Designing an antibody Fv against a Marinomonas STAS/SEC14 protein

The target is a STAS/SEC14 domain-containing protein from an unclassified Marinomonas, and the sequence used may be just one domain of it. The site is mostly helical, taking in F23, Q24 and V27, the stretch from L58 to S70, and V91 to N100 on its surface, with loop residues such as Q71, D72 and E75 alongside.

Wait for each answer before judging a substitution, and remember that all structures and outcomes here are computed, not measured.

Target sequence: MAFSLAREENNIIKVVFNDAVDFQQRVAAVDQVCQLVQEGEVVKLLVDLSHFENLMTLEEQEKFGIYLASQDELENAKVASVTAHACSENVIVEAVAFTNGYQVVNFHSLKDAQAWLLGEFN

Starting antibody: VH: EVQLVESGGGLVKPGGSLRLSCAASGFTSRSPFMNWVRQAPGKGLEWVGRIRSKSNGGPTDYAAPVKGRFTISRDDSKNTLYLQMNSLKSEDTAVYYCTTEDFDTENYLLITYWGQGTLVTVSS VL: QSVLTQPPSVSGAPGQRVTISCTGSSSNSELGALVYWYQQLPGTAPKLIIYGSNERPSGVPDRFSASKSGPSASLAITGLQAEDEADYYCQSYDYTGRLRLVFGTGTKVTVL

Here is the predicted structure of the unmutated complex.
């Protein structure tokens, strides 16, 4: 029930979720991302959800989206999420983040997500 | 616990201006948003607008009837929310509440808090 | 302009159960996943009585409960008492790209 988190050489912060993921684990991941953020940084965040089983209810997803949107360290962040096909389970989180100036884009490929974060495709 | 105290309400003529303040204290965690909500006499609750808990020119959002006339701002050093109301109309007469959400990290639940309100009367 | 629909009034005798519905519009607003309920006594600010899926703040008796089924939410008050006579509002978030607060039209509860 773990996630992995690291800042990569290209300065992307990458979070990978595996297996069953609940609300507490999503919050913990956000907290750890915020600990890696440098003062004044506009964060580039890659969230790999392609192999996770989402245990959050719709209520928990809405609460998580609001929690994510309240993190000052992530102001104006550029966020790429990577999901398996037909994944609607992150839509609430994306909507809430968008209202707070996040650029949130969903992908089905890590390669495309990384390219977007690095400004290789507008 | 969380306390919200509004001030600055009063009587003002149509076309006038008024600035409301909301002093906030007692948070146990970050508050994601702060809102203004109003209630005209004998009427229901109406959302006026919101600001994200920290502001560096970050997003605000407003209800259509007040957009362009009302401006929400925040002084983070004082934990104070402001509502600048310009070009006031009689239909702006209401009790104005500030509200916030406080994230209870112990239970991972959002709780909302309300001030007691301040009355704005717009009358010639 | 988003608003949630509530009945204008409900009534009951002391000790009875009353329910208050809260529904969204299919075209202009949807009932969000988080539904909040407020009690407003005359001349006072709204008081939060239900948040989350069915959580009560400290001091709110367990005769207040809530449920949600699809596009509709409901507040139930059992063991109705004279002090329950008040206006009640539901509130959720509007998902149509802005996440605005959306309030119900309000319900007056009368204790007969």
């Amino acid at each position: 029930m773990a996630f992995s988190l690291a800042r990569e050489e290209n300065n992307i912060i990458k979070v990978v979720f595996n297996d069953a993921v609940d609300f507490q684990q999503r919050v913990a991941a956000v907290d750890q991302v915020c600990q890696l953020v440098q003062e004044g940084e506009v964060v580039k965040l890659l969230v790999d959800l392609s192999h996770f089983e989402n245990l959050m209810t719709l209520e928990e997803q809405e609460k998580f989206g609001i929690y994510l949107a309240s993190q000052d360290e992530l102001e104006n962040a550029k966020v790429a999420s990577v999901t398996a096909h037909a994944c609607s389970e992150n839509v609430i989180v994306e909507a809430v983040a968008f209202t707070n100036g996040y650029q949130v884009v969903n992908f089905h490929s890590l390669k495309d997500a990384q390219a977007w974060l690095l400004g290789e495709f507008n | 616990e969380v306390q919200l105290v509004e001030s600055g309400g009063g009587l003002v003529k149509p076309g006038g201006s008024l600035r409301l303040s909301c002093a906030a204290s007692g948070f146990t965690s970050r508050s994601p948003f702060m809102n203004w909500v109003r209630q005209a006499p004998g009427k229901g609750l109406e959302w006026v607008g919101r600001i994200r808990s920290k502001s560096n020119g970050g997003p605000t959002d407003y209800a259509a009837p007040v957009k362009g006339r009302f401006t929400i701002s925040r002084d983070d050093s004082k934990n104070t929310l402001y509502l600048q109301m310009n070009s006031l109309k009689s239909e702006d007469t209401a009790v104005y509440y500030c509200t916030t959400e406080d994230f209870d990290t112990e239970n991972y639940l959002l709780i909302t808090y309300w001030g007691q309100g301040t009355l704005v009367t717009v009358s010639s | 302009q988003s608003v949630l629909t509530q009945p204008p009034s409900v009534s009951g005798a002391p000790g009875q159960r009353v329910t208050i519905s809260c529904t969204g519009s299919s075209s202009n607003s949807e009932l969000g996943a988080l539904v909040y309920w407020y009690q407003q006594l005359p001349g006072t600010a709204p008081k939060l009585i239900i948040y989350g899926s069915n959580e009560r703040p400290s001091g709110v008796p367990d005769r207040f409960s809530a449920s949600k089924s699809g596009p509709s939410a409901s507040l139930a008050i059992t063991g109705l008492q004279a002090e329950d006579e008040a206006d009640y509002y539901c509130q959720s978030y509007d998902y149509t790209g802005r996440l605005r607060l959306v309030f119900g039209t309000g319900t007056k509860v009368t204790v007969l």

Numbering runs sequentially along each chain. Antibody residues are marked heavy or light, and unmarked residues belong to the target. Each trial is compared with the baseline, the best design so far.

Trial 1. What does light L99->Y in CDR-L3 do?

Result: Predicted binding is about the same. The leucine rests on V96, whereas the longer tyrosine lies against T99 and N100, and heavy R52 loses its packing on N100. The contacts seem to be traded without net gain.

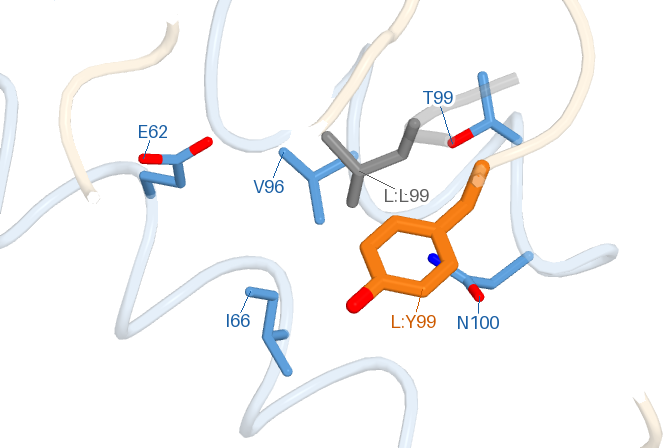
Light L99->Y near target E62, V96, T99 and N100, with the old side chain gray, the new one orange and target residues blue. Each close-up shows one of several predicted models, with close polar atoms joined by dashes; the discussion ignores those that don't recur across predictions.

Trial 2. How does heavy K54->V in CDR-H2 fare?

Result: The prediction hardly moves. The lysine only grazes D72, while the valine packs against D72 and E75. A nonpolar side chain probably gains little from acidic neighbors.

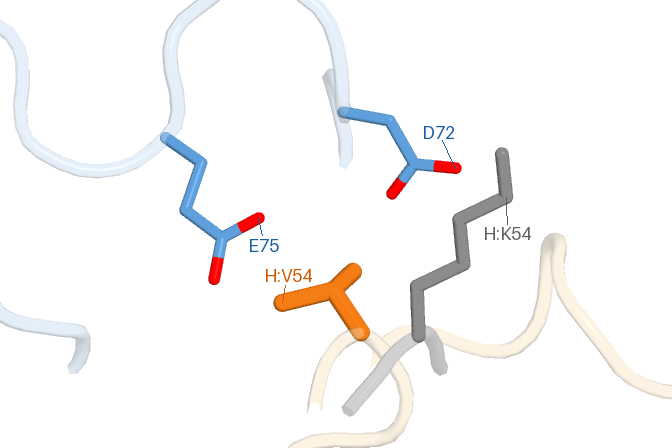
Heavy K54->V with target D72 and E75.

Trial 3. What follows from heavy R30->L and F33->V with light L34->W and G52->D?

Result: The variant is predicted to bind far worse, and it cannot be placed reliably. In the baseline, heavy R30 hydrogen-bonds to Q71 and forms a salt bridge with E73, heavy F33 covers I66 and N100, and light L34 sits against E59, E62 and K63. Lost polar bonds, altered packing or a new acid near E59 could each contribute.

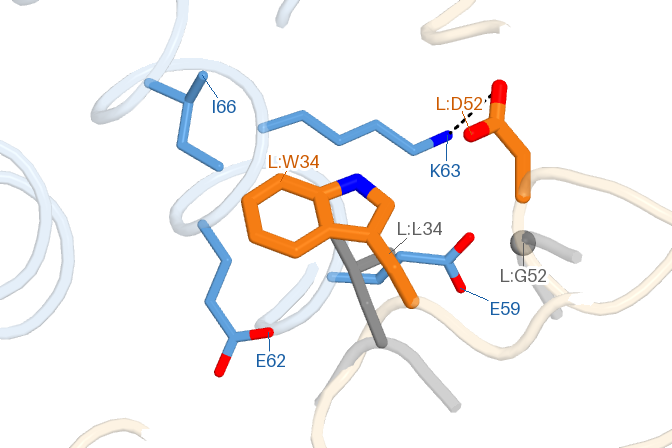
Light L34->W and G52->D with target E59, E62, K63 and I66.

Trial 4. What about heavy R30->Y, F33->Y and Y108->W with light S53->D?

Result: This set falls far behind in the prediction, with no trustworthy pose. It removes the charge that pairs with E73, enlarges the heavy Y108 ring that lies on F23, Q24 and V27, and puts an acid near E59. No single substitution can be blamed.

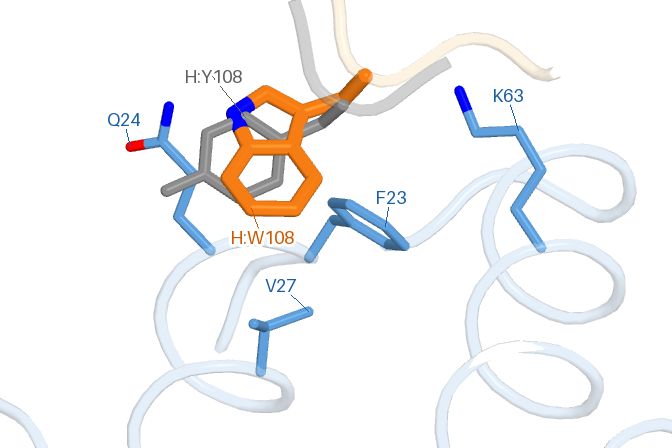
Heavy Y108->W with target F23, Q24, V27 and K63.

Trial 5. Does light S53->I in CDR-L2 change anything?

Result: The design is computed to bind about as well as the baseline. Isoleucine packs on E59, which the serine only brushes, but light L34 gives up its own packing there. The two effects may cancel.

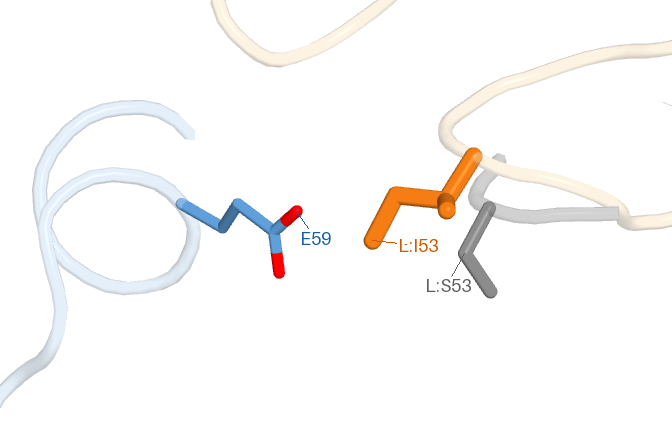
Light S53->I with target E59, the old binder overlaid on the new pose.

Trial 6. What happens with light L34->Q in CDR-L1?

Result: The two designs come out level in the prediction. Glutamine keeps the leucine's packing on E59, E62 and K63 and its backbone hydrogen bond to E62, and adds a side-chain bond to E62. That bond may only repay the cost of taking polar groups out of water.

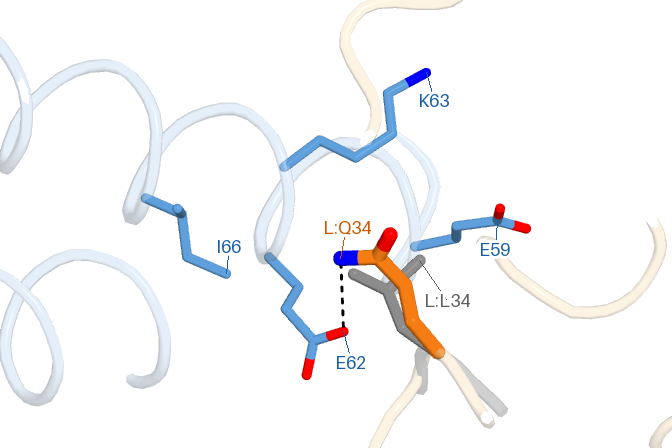
Light L34->Q with target E59, E62, K63 and I66.

Trial 7. And light L34->Y?

Result: It is predicted to bind more weakly, and its pose is uncertain. Since leucine and glutamine both fit against E59, E62 and K63, the likely difficulty is the bulk and stiffness of the ring.

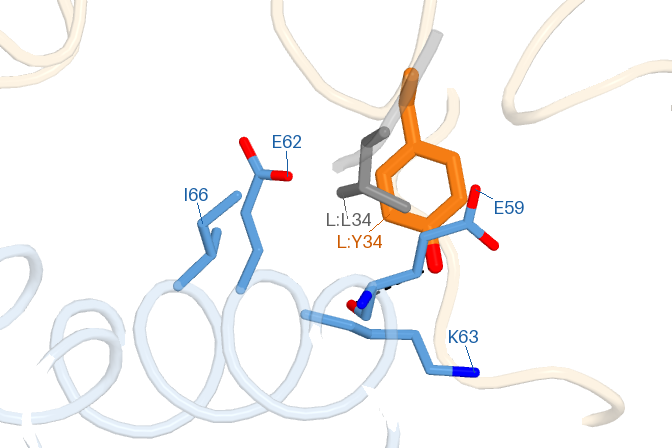
Light L34->Y with target E59, E62, K63 and I66.

Trial 8. What is the effect of heavy R52->I in CDR-H2?

Result: Predicted binding is essentially unchanged. Isoleucine packs on N100 as arginine does, while light L99 slips off V96. The arginine's charge apparently contributes little here.

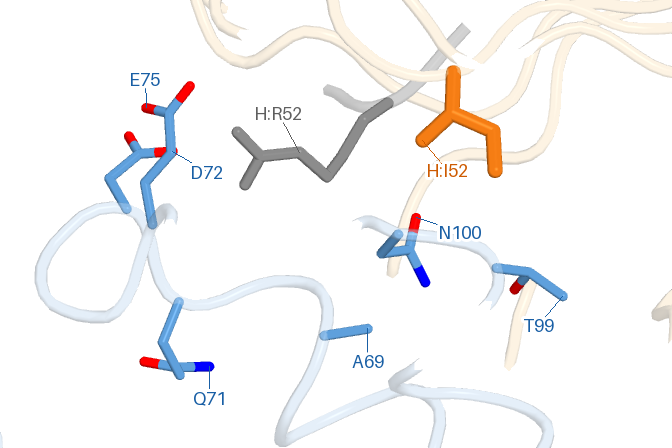
Heavy R52->I with target A69, D72, E75 and N100.

Trial 9. How do heavy L109->T and L110->A with light Y93->G and R98->T fare?

Result: The combination is computed to be strongly unfavorable and yields no dependable pose. Heavy L110 packs on I66 in the baseline, and the other residues lightly touch E62, K63, I66 or T99. Shrinking them all may hollow out the interface or unsettle both CDR3 loops.

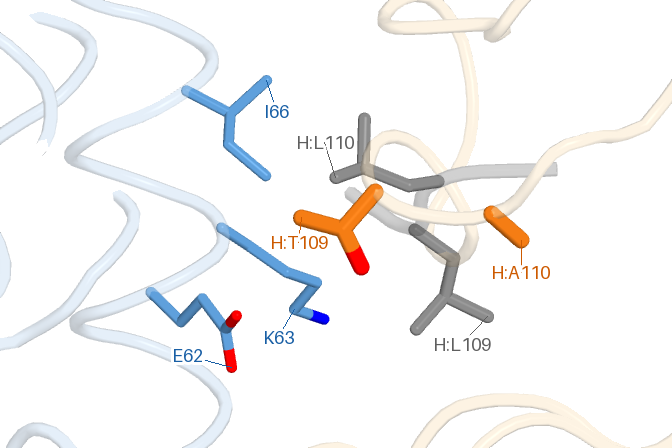
Heavy L109->T and L110->A with target E62, K63 and I66, the variant overlaid on the earlier design's pose.

Trial 10. What does heavy R52->K do?

Result: It is predicted to bind better and becomes the baseline. Where arginine packs on N100, lysine hydrogen-bonds to the backbone of A69 and N100. Its compact amino group seems to reach carbonyls that arginine does not engage and isoleucine cannot bond with. Elsewhere, heavy F103 gains K63, light A33 packs on E62 and light S53 bonds to E59, although light L99 leaves V96.

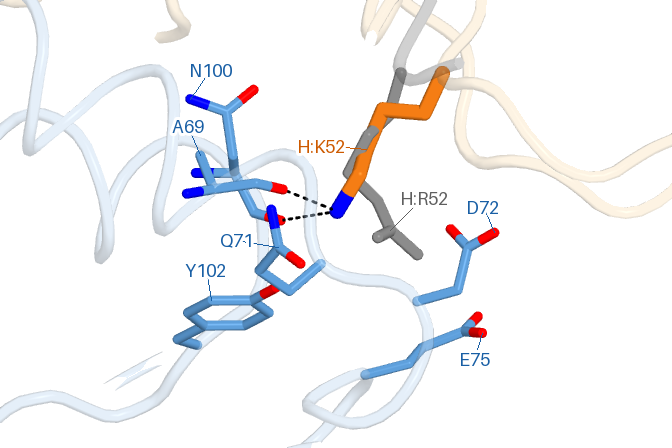
Heavy R52->K with target A69, D72, E75 and N100.

Trial 11. What comes of heavy F103->L with light S53->K?

Result: The pair is predicted to bind much more weakly, with no reliable placement. In the baseline, the heavy F103 ring lies on F23, K63 and Y67, and light S53 hydrogen-bonds to E59. Lysine might be expected to suit an acid, so the lost ring is a plausible cause, but the two are not tested apart.

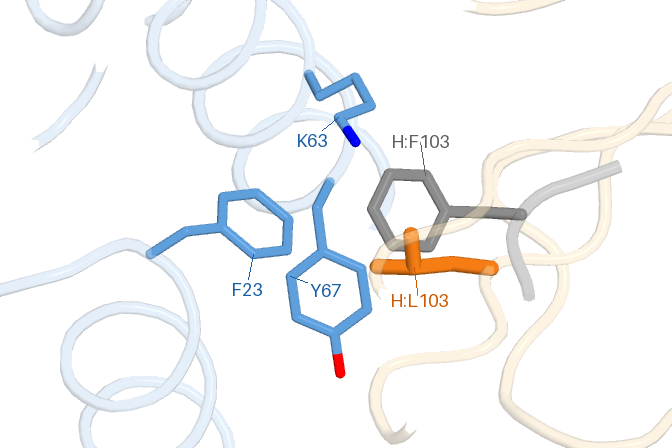
Heavy F103->L with target F23, K63 and Y67.

Trial 12. How does light L99->Y behave now that heavy K52 is present?

Result: It comes out behind in the prediction. The leucine touches N100, while the tyrosine packs on I66, V96 and T99. Heavy F33 loses I66, and heavy F103 loses F23 and K63. In this setting the ring appears to gain contacts at the heavy chain's expense.

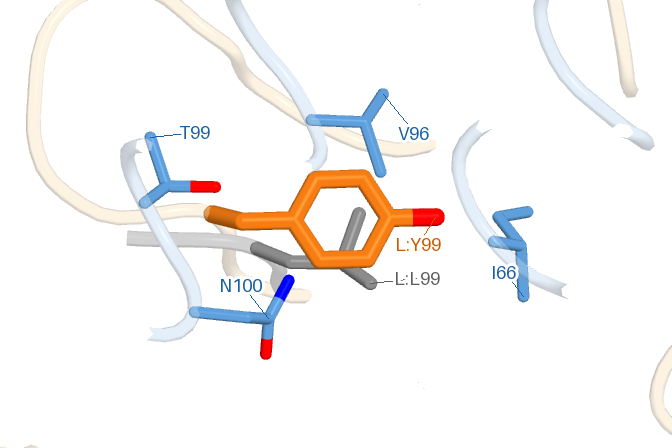
Light L99->Y with target I66, V96, T99 and N100.

Trial 13. What about light A33->L in CDR-L1?

Result: The variant is predicted to bind worse. Both residues pack on L58, E59 and E62 and keep the backbone hydrogen bond to E62, so the contacts do not explain the drop. The space may simply suit a small side chain.

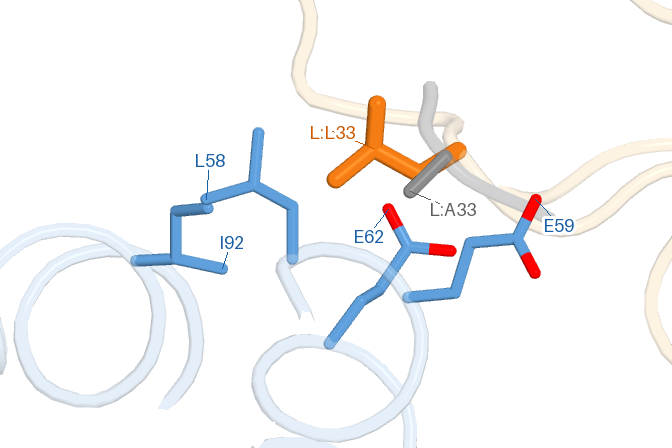
Light A33->L with target L58, E59, E62 and I92.

Trial 14. Does heavy R50->W in CDR-H2 make a difference?

Result: The prediction stays about level. Arginine hydrogen-bonds to N100 and tryptophan scarcely reaches it, which suggests that the bond is dispensable.

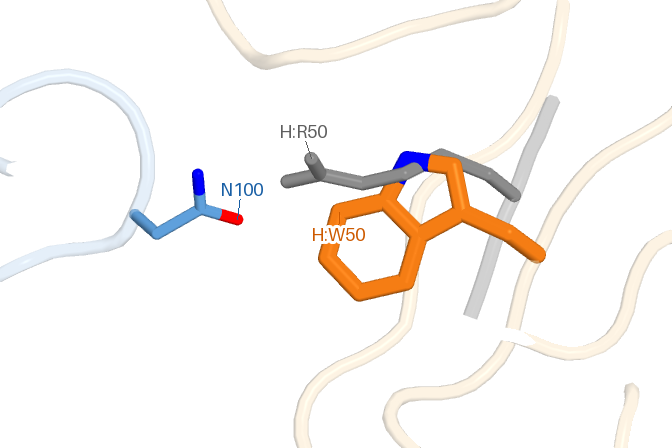
Heavy R50->W with target N100.

Trial 15. What happens with heavy D102->N and N107->D in CDR-H3?

Result: Together they are computed to be favorable, and both enter the baseline. Neither position holds a steady target contact before or after, so the effect is probably indirect, perhaps through loop shape. Heavy F103 gains I66 but loses F23, heavy Y108 gains Y67 as heavy T105 leaves it, and heavy S53 bonds to D72 while heavy R30 releases Q71.

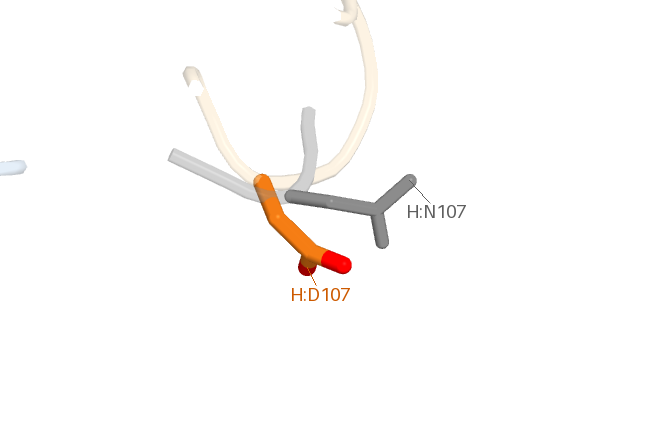
Heavy N107->D, with no target residue near enough to draw.

Trial 16. What follows from heavy D107->T with light L31->F, L99->Y and L101->Q?

Result: The variant is predicted to bind more tightly and becomes the baseline. Light position 99 goes from packing on N100 to lying on E62, V96 and T99, with a hydrogen bond to E62. Heavy T107 only skims K63, and the other two positions make no steady contact.

The pose also shifts. Heavy R30, S31 and S55 gain hydrogen bonds to Q71, D72 and E75 respectively, while heavy P32 and F33 leave S70 and heavy R50 loses its bond to N100. The tyrosine alone is neutral or unfavorable in earlier predictions, so the credit belongs to the set.

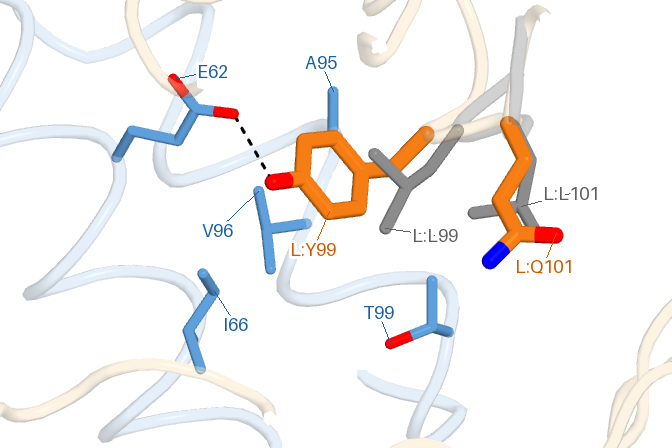
Light L99->Y and L101->Q with target E62, I66, A95, V96 and T99, the old binder overlaid on the new pose.

The best design overall is that of trial 16, which has a confidently modelled interface and is predicted to bind far better than the start. It carries heavy R52->K, D102->N and N107->T, and light L31->F, L99->Y and L101->Q.

Final antibody: VH: EVQLVESGGGLVKPGGSLRLSCAASGFTSRSPFMNWVRQAPGKGLEWVGRIKSKSNGGPTDYAAPVKGRFTISRDDSKNTLYLQMNSLKSEDTAVYYCTTENFDTETYLLITYWGQGTLVTVSS VL: QSVLTQPPSVSGAPGQRVTISCTGSSSNSEFGALVYWYQQLPGTAPKLIIYGSNERPSGVPDRFSASKSGPSASLAITGLQAEDEADYYCQSYDYTGRYRQVFGTGTKVTVL

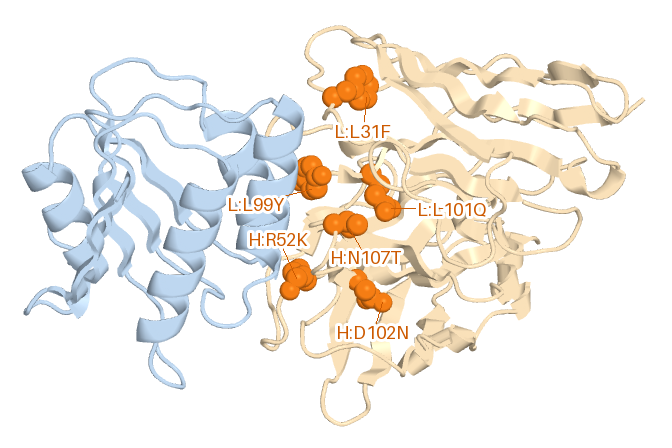
The whole final complex, with the target pale blue, the binder pale orange and side chains that differ from the start as orange spheres.

For this target, the predictions favor aromatic and aliphatic cover over the helical patch of F23, V27, K63, I66 and Y67, supplied by heavy F103, Y108, L109 and L110. Around E59 and E62, they favor a small light A33 and a medium-sized, flexible light residue 34, both bonding to E62 through the backbone, with light S53 bonding to E59. Light Y95 covers V91 and I92, and light Y99 bridges E62, V96 and T99, though it features in a gain only alongside other substitutions.

At the loop bearing Q71, D72 and E75, the predictions favor hydrogen-bond donors and positive charge: heavy R30, S31, S53 and S55, and especially heavy K52, which ends in a salt bridge with D72. They give no reward for nonpolar swaps beside the acids, and they disfavor leucine at light 33 and tyrosine at light 34. Replacing several interface residues at once is also a risk, particularly when the set shrinks the CDR3 side chains or removes heavy R30.